The target is a bacterial L-rhamnose mutarotase, an enzyme that interconverts the α and β forms of L-rhamnose. The site consists of β-strands and adjoining loops, and the binder is a 113-residue nanobody (VHH). All structures and binding outcomes described here are computational predictions, not measurements.

Target sequence: MLRKAFVMQVYPDCHETYQQRHSPVWPELEQTLKAHGAHHYSIYLDEQRSLLFACVEIESEERWEAIAQTEICQRWWASMRELMPSNADNSPVSQPLKPVFYLE

Starting nanobody: QVQLQESGGGLVQPGGSLRLSCAASGTGALVLNMGWYRQAPGKERELVASILLDDKLEYAESVEGRFTISRDNVKNTLYLQMNSLKPEDTAMYYCRDLVTRSWGQGTQVTVSS

A model of the two together, with the target as the first chain:
Amino acid sequence: MLRKAFVMQVYPDCHETYQQRHSPVWPELEQTLKAHGAHHYSIYLDEQRSLLFACVEIESEERWEAIAQTEICQRWWASMRELMPSNADNSPVSQPLKPVFYLE
Amino acid sequence: QVQLQESGGGLVQPGGSLRLSCAASGTGALVLNMGWYRQAPGKERELVASILLDDKLEYAESVEGRFTISRDNVKNTLYLQMNSLKPEDTAMYYCRDLVTRSWGQGTQVTVSS
Repeated sequence: MLRKAFVMQVYPDCHETYQQRHSPVWPELEQTLKAHGAHHYSIYLDEQRSLLFACVEIESEERWEAIAQTEICQRWWASMRELMPSNADNSPVSQPLKPVFYLE
Repeated sequence: QVQLQESGGGLVQPGGSLRLSCAASGTGALVLNMGWYRQAPGKERELVASILLDDKLEYAESVEGRFTISRDNVKNTLYLQMNSLKPEDTAMYYCRDLVTRSWGQGTQVTVSS
């Protein structure tokens, strides 16, 4: 298992909507994430700074990266682009974080 | 909520250089997804350069190779280094937080012999 963490931002007026759209995410998206080996995927919001901190465990980099090519992920990104800074392909602008500690 | 204050503008001869600064302050102030814009007299405000949270940079074609955007996350300050300035760079320059959509007050850059 590989552990990934990354940071994103959400627009300040979109905090509630962002949370609502993850309560729950679309069932097909959930199934696709799980089928591609994603586990323990959590996202935390720093409301004061409008920062999102995401953590996920993945089975492989290749399977994780393949999620972006799925039709469901592209639809999800398109639906979310209005809530947050996004790239040309609608993926959220994000920055990987360096792991510094883990305890089982 | 975020306040942005630009500085560093002024009068400079063609071929000269200026460095603009934008200090971010207020609750939750960060310089993560930021842009520099400019507005020349009679024209619409245009994006000059941007720097995103993942350090992806973009520049307007008219300034690429001459201008450099950067930030200092410790000081919460955004910079625009402007080299090889031309009269067509004359404009009011604005800092923008792309997430909060806040604007600074602007700093005038005038390139004239």

Numbering runs sequentially along each chain and follows no antibody scheme. In the starting design, CDR1 places T27 against target Q48 and L30 against target R49 and L51, while N33 hydrogen-bonds to target Q9. In CDR2, L52 meets target V93, and L53 covers target V7, M8 and S94. V99 in CDR3 rests on target Q9, Y11, P12 and P85. Each step modifies the current lead, initially this design, and is compared with it.

The first step, N33Y, replaces the asparagine bonded to target Q9 with a tyrosine. The modelled interaction gets much weaker, and no reliable binding geometry emerges. In this sequence context, the ring may be hard to accommodate.

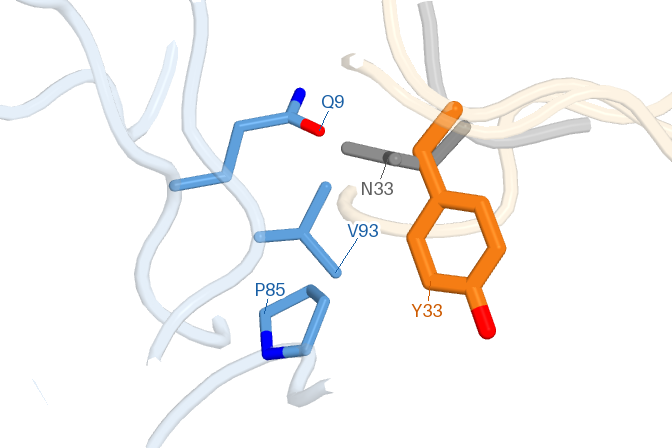
N33Y beside target Q9, P85 and V93, with the old side chain in gray, the new one in orange and target residues in blue. Dashes in these pictures mark polar contacts in a single prediction; some don't hold up in repeat predictions, and the text doesn't count them.

L52R+L53V changes both CDR2 leucines, which between them touch target V93, V7, M8 and S94. The pair is strongly disfavored by the calculation, and the nanobody's placement becomes uncertain. The shorter valine may cover the strands less well, but its effect cannot be separated from that of the new charge.

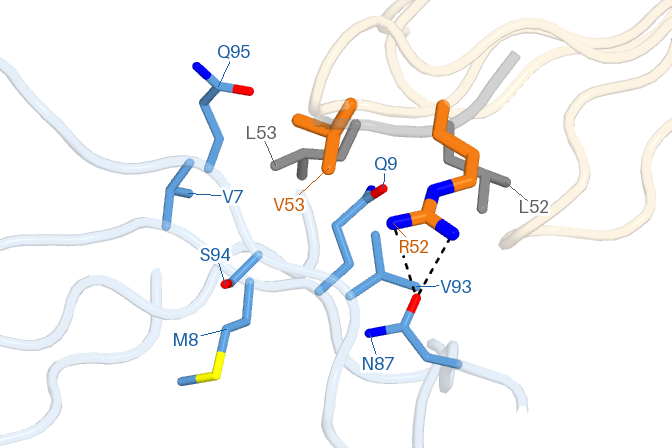
L52R+L53V among target V7, M8, Q9, N87, V93, S94 and Q95.

L30R puts a positive charge where leucine lies against target R49 and L51. This variant is a poorer predicted binder, without a dependable pose. Repulsion from R49 and loss of nonpolar contact are both plausible causes.

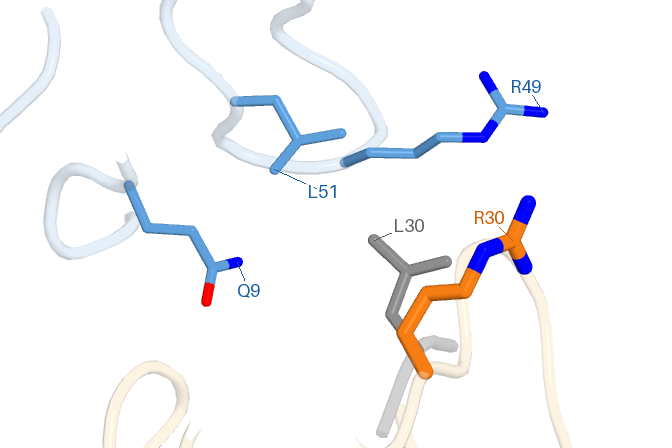
L30R near target Q9, R49 and L51.

T27R lengthens the CDR1 side chain touching target Q48. The predicted interaction is essentially unchanged, so threonine stays. Arginine simply keeps the Q48 contact, suggesting that its reach and charge add little here.

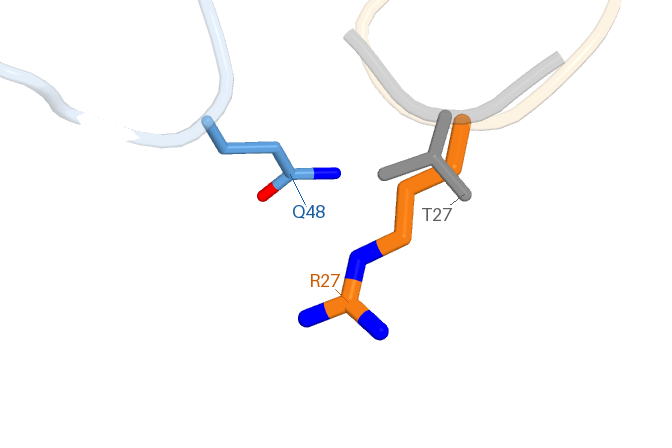
T27R next to target Q48.

G28Y+V99M alters a glycine that only grazes target Q48 and R49, along with the valine on target Q9, Y11, P12 and P85. The pair outperforms the starting design in silico and becomes the current lead. Y28 lies against Q48 and R49, and M99 trades P12 for target V10 while keeping its other partners. Binder D54 also gains contact with target V93, and binder L30 leaves target L51. Both larger side chains may fill the interface better, though neither can be credited alone.

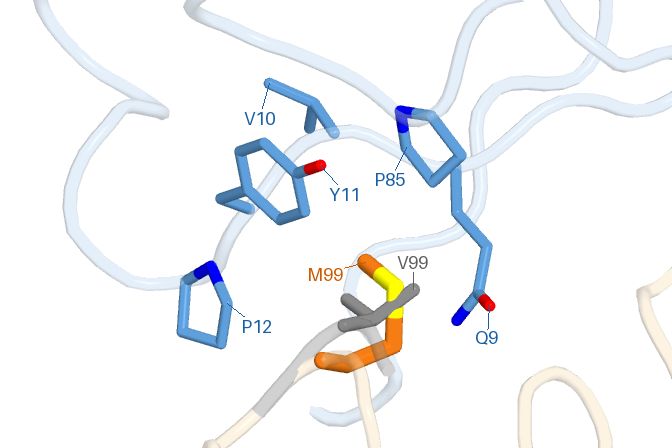
V99M with target Q9, V10, Y11, P12 and P85.

N33R swaps the hydrogen-bond partner of target Q9 for a long, charged residue. Predicted binding falls sharply, leaving no well-defined complex. Arginine may give up that bond without finding a partner for its charge.

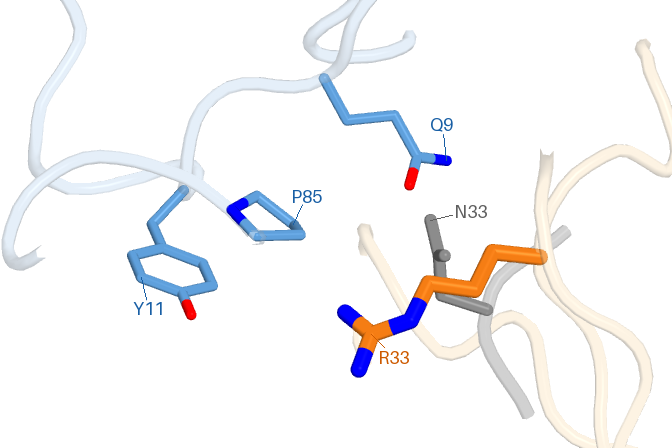
N33R near target Q9, Y11 and P85.

L32E places an acid at a CDR1 position that just brushes target Q9 and L51. The calculation heavily disfavors it and yields no trustworthy pose. Such light contact hardly explains the loss, so the leucine may instead support the loop's shape.

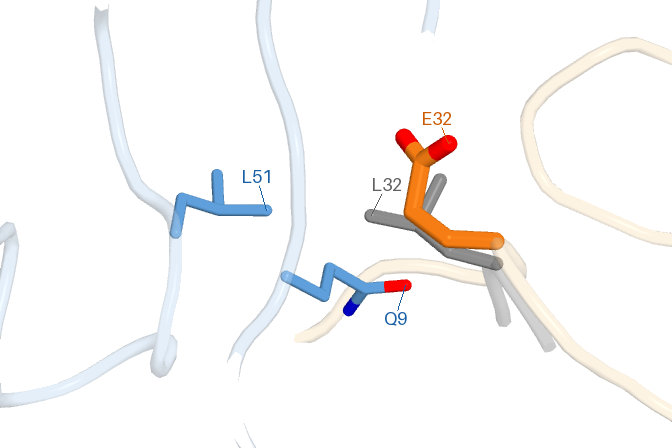
L32E beside target Q9 and L51.

D54Y+M99W introduces aromatic rings at the CDR2 aspartate on target V93 and at the methionine on target Q9, V10, Y11 and P85. The result is a far poorer predicted binder whose position is unresolved. Crowding is a reasonable guess, and either ring could be responsible.

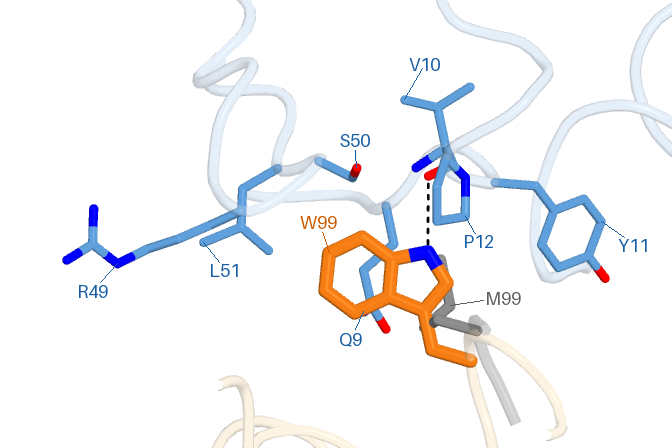
M99W among target Q9, V10, Y11, P12, R49, S50 and L51.

D54N removes the charge from the side chain touching target V93 while preserving its size. It performs about equally in silico and is not carried forward. Asparagine retains V93 and also reaches target Q95, so the negative charge appears dispensable.

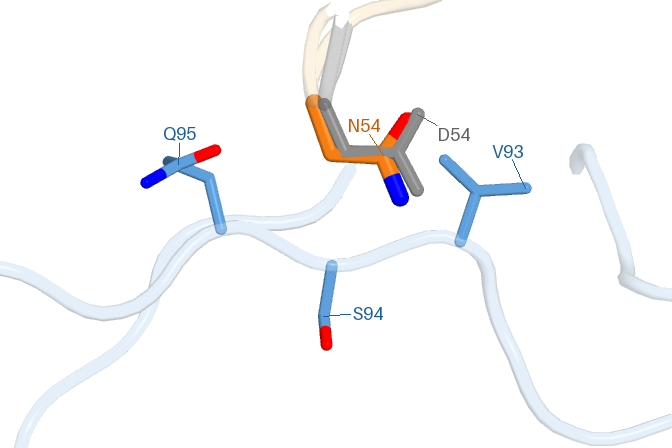
D54N alongside target V93, S94 and Q95.

L30F+R101L enlarges the leucine on target R49 and replaces a CDR3 arginine that has no consistent target contact. The modelled interaction becomes far weaker, with no settled arrangement to inspect. Phenylalanine may fit poorly, or R101 may matter indirectly.

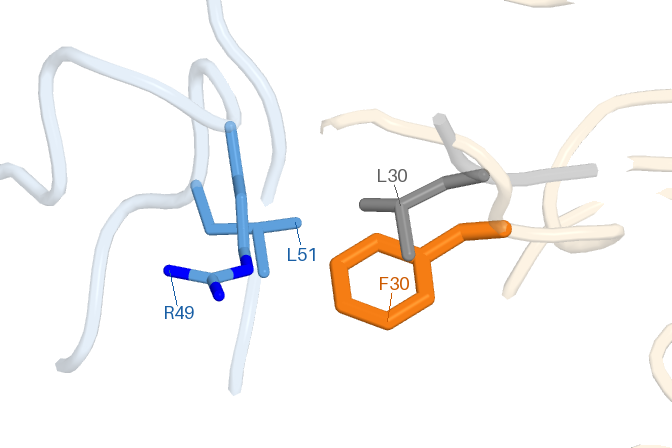
L30F near target R49 and L51.

L30I+M99V shifts the branch point of the residue on target R49 and restores valine in place of the methionine on target Q9, V10, Y11 and P85. This combination underperforms in silico. I30 still touches R49, while V99 gives up V10 and returns to target P12. Either methionine's reach or leucine's shape could be what is missing.

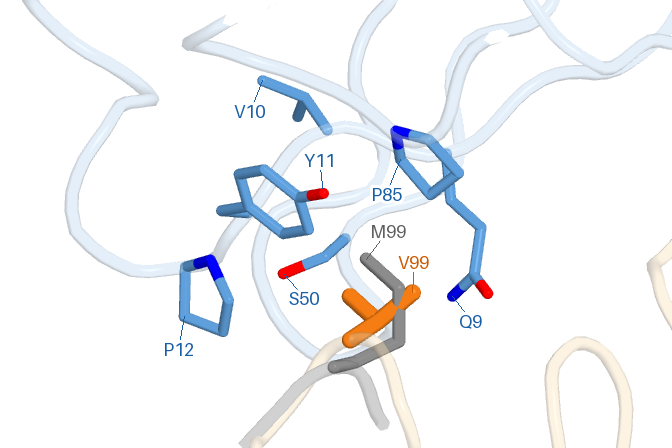
M99V with target Q9, V10, Y11, P12, S50 and P85.

L30I+K56R pairs the same substitution beside target R49 with a change to a CDR2 lysine that skims target N87. Predicted binding is much weaker. Yet I30 keeps its R49 contact and R56 hydrogen-bonds to N87, so the contacts do not account for the decline. L30I is common to this step and the previous one, but has not been tested alone.

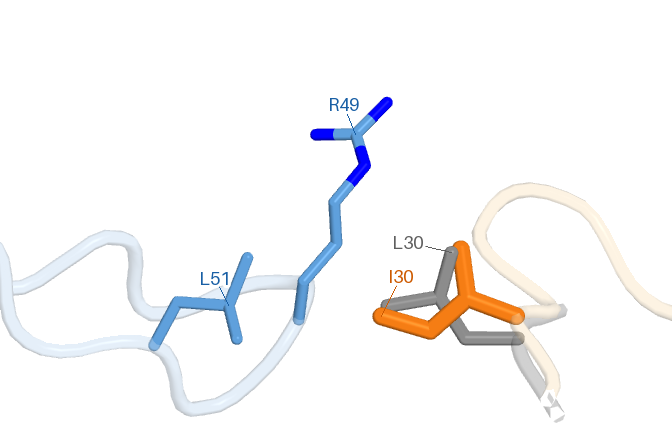
L30I beside target R49 and L51.

N33Y again replaces the asparagine bonded to target Q9, now in a design carrying Y28 and M99. The modelled interaction gets much stronger, and this variant becomes the current lead. Y33 exchanges the hydrogen bond for contact with target P85, a proline whose ring suits an aromatic partner. Binder L53 gains target Q9 and Q95, and binder R101 forms a salt bridge with target D13. Only G28Y+V99M distinguishes this from the first step, so that pair may seat the nanobody in a way that accommodates the tyrosine.

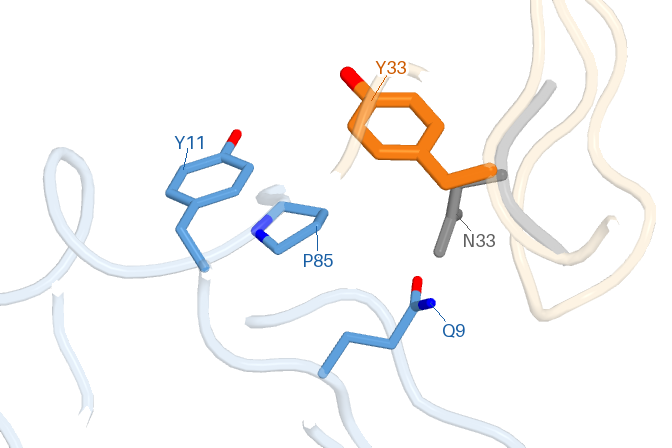
N33Y with target Q9, Y11 and P85.

L32I+R101L changes the leucine lightly touching target Q9 and L51, and the arginine now paired with target D13. The variant underperforms badly in silico and cannot be placed reliably. Leucine cannot form the salt bridge, although the earlier pair containing R101L also fared poorly before that bridge existed. Altered loop support at either position is another possibility.

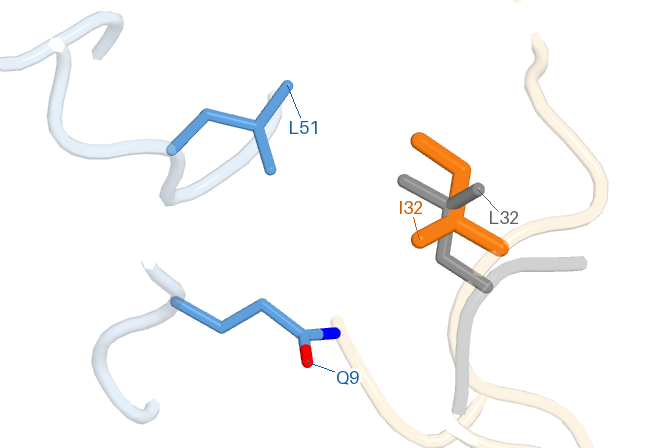
L32I near target Q9 and L51.

Y28K exchanges the ring lying on target Q48 and R49 for a flexible, positive side chain. The calculation disfavors the change. Lysine keeps only Q48, probably because it lacks tyrosine's broad face and shares the charge of R49.

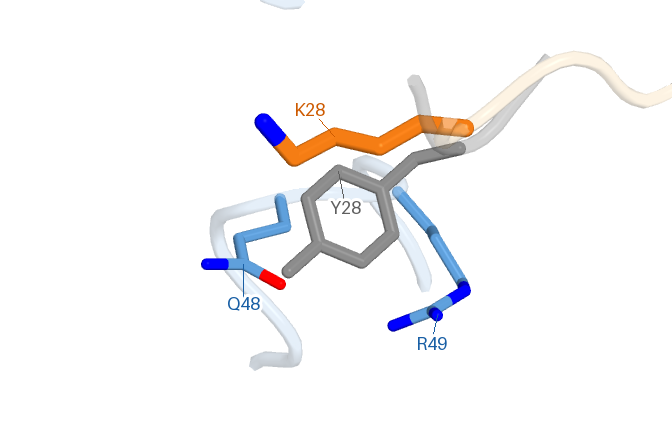
Y28K beside target Q48 and R49.

L52R replaces the leucine on target V93, this time leaving binder L53 intact. It gives a better predicted binder and becomes the current lead. R52 maintains the V93 contact and hydrogen-bonds to target N87, while the bridge from binder R101 to target D13 is lost. Arginine's hydrocarbon stem seems to stand in for leucine as its tip reaches a polar partner. The earlier loss with L52R+L53V may therefore reflect L53V or the different background.

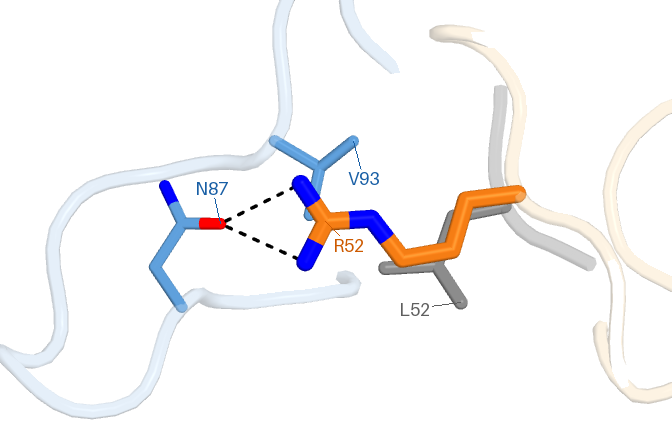
L52R with target N87 and V93.

D54G removes the aspartate side chain resting on target V93. The modelled interaction weakens greatly, and the current lead stands. Glycine loses V93 and makes only glancing contact with target Q95, while binder R52 moves its hydrogen bond from target N87 to the backbone of target S86. Since asparagine was tolerated, lost contact or added loop flexibility is a likelier cause than lost charge.

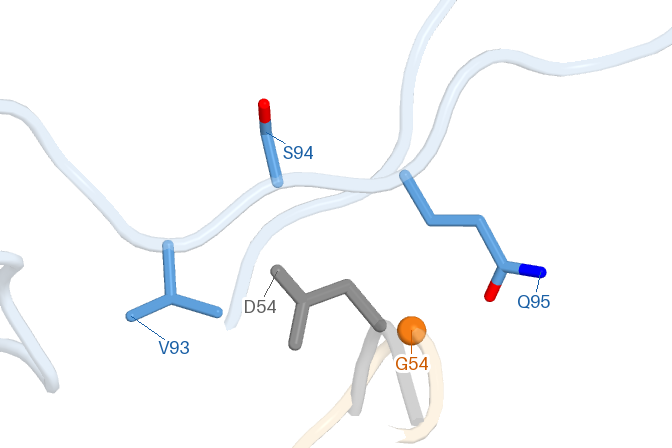
D54G near target V93, S94 and Q95.

The best design overall carries G28Y+N33Y+L52R+V99M. It is a far better predicted binder than the starting nanobody, and its interface is modelled with confidence.

Final nanobody: QVQLQESGGGLVQPGGSLRLSCAASGTYALVLYMGWYRQAPGKERELVASIRLDDKLEYAESVEGRFTISRDNVKNTLYLQMNSLKPEDTAMYYCRDLMTRSWGQGTQVTVSS

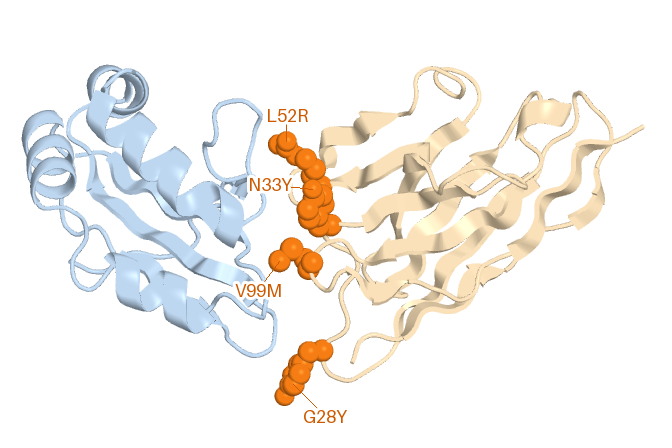
The whole final complex, with the target in pale blue, the binder in pale orange and side chains that differ from the start as orange spheres.

Against this target, the predictions favor broad side-chain contact supplemented by well-placed hydrogen bonds. In CDR1, they favor tyrosine at 28, which covers target Q48 and R49 and hydrogen-bonds to Q48 in the final model, and leucine at 30 against R49. Tyrosine at 33 suits target P85, but its benefit appears only with Y28 and M99 present. In CDR2, the preferred residues are arginine at 52 to span target V93 and N87, leucine at 53 across target V7, M8, Q9 and Q95, and aspartate or asparagine at 54 against V93. In CDR3, a flexible methionine at 99 fits along target Q9, V10, Y11 and P85.

The calculations argue against lysine at binder position 28, arginine at 30 or 33, glutamate at 32 and glycine at 54. They also disfavor the tested pairs that reshape the leucines at 30, 32 or 53, replace R101, or put large rings at 54 and 99, although individual blame is uncertain. An extra hydrogen bond does not guarantee stronger predicted binding, and a substitution disfavored in one background can be worth retesting once its surroundings change.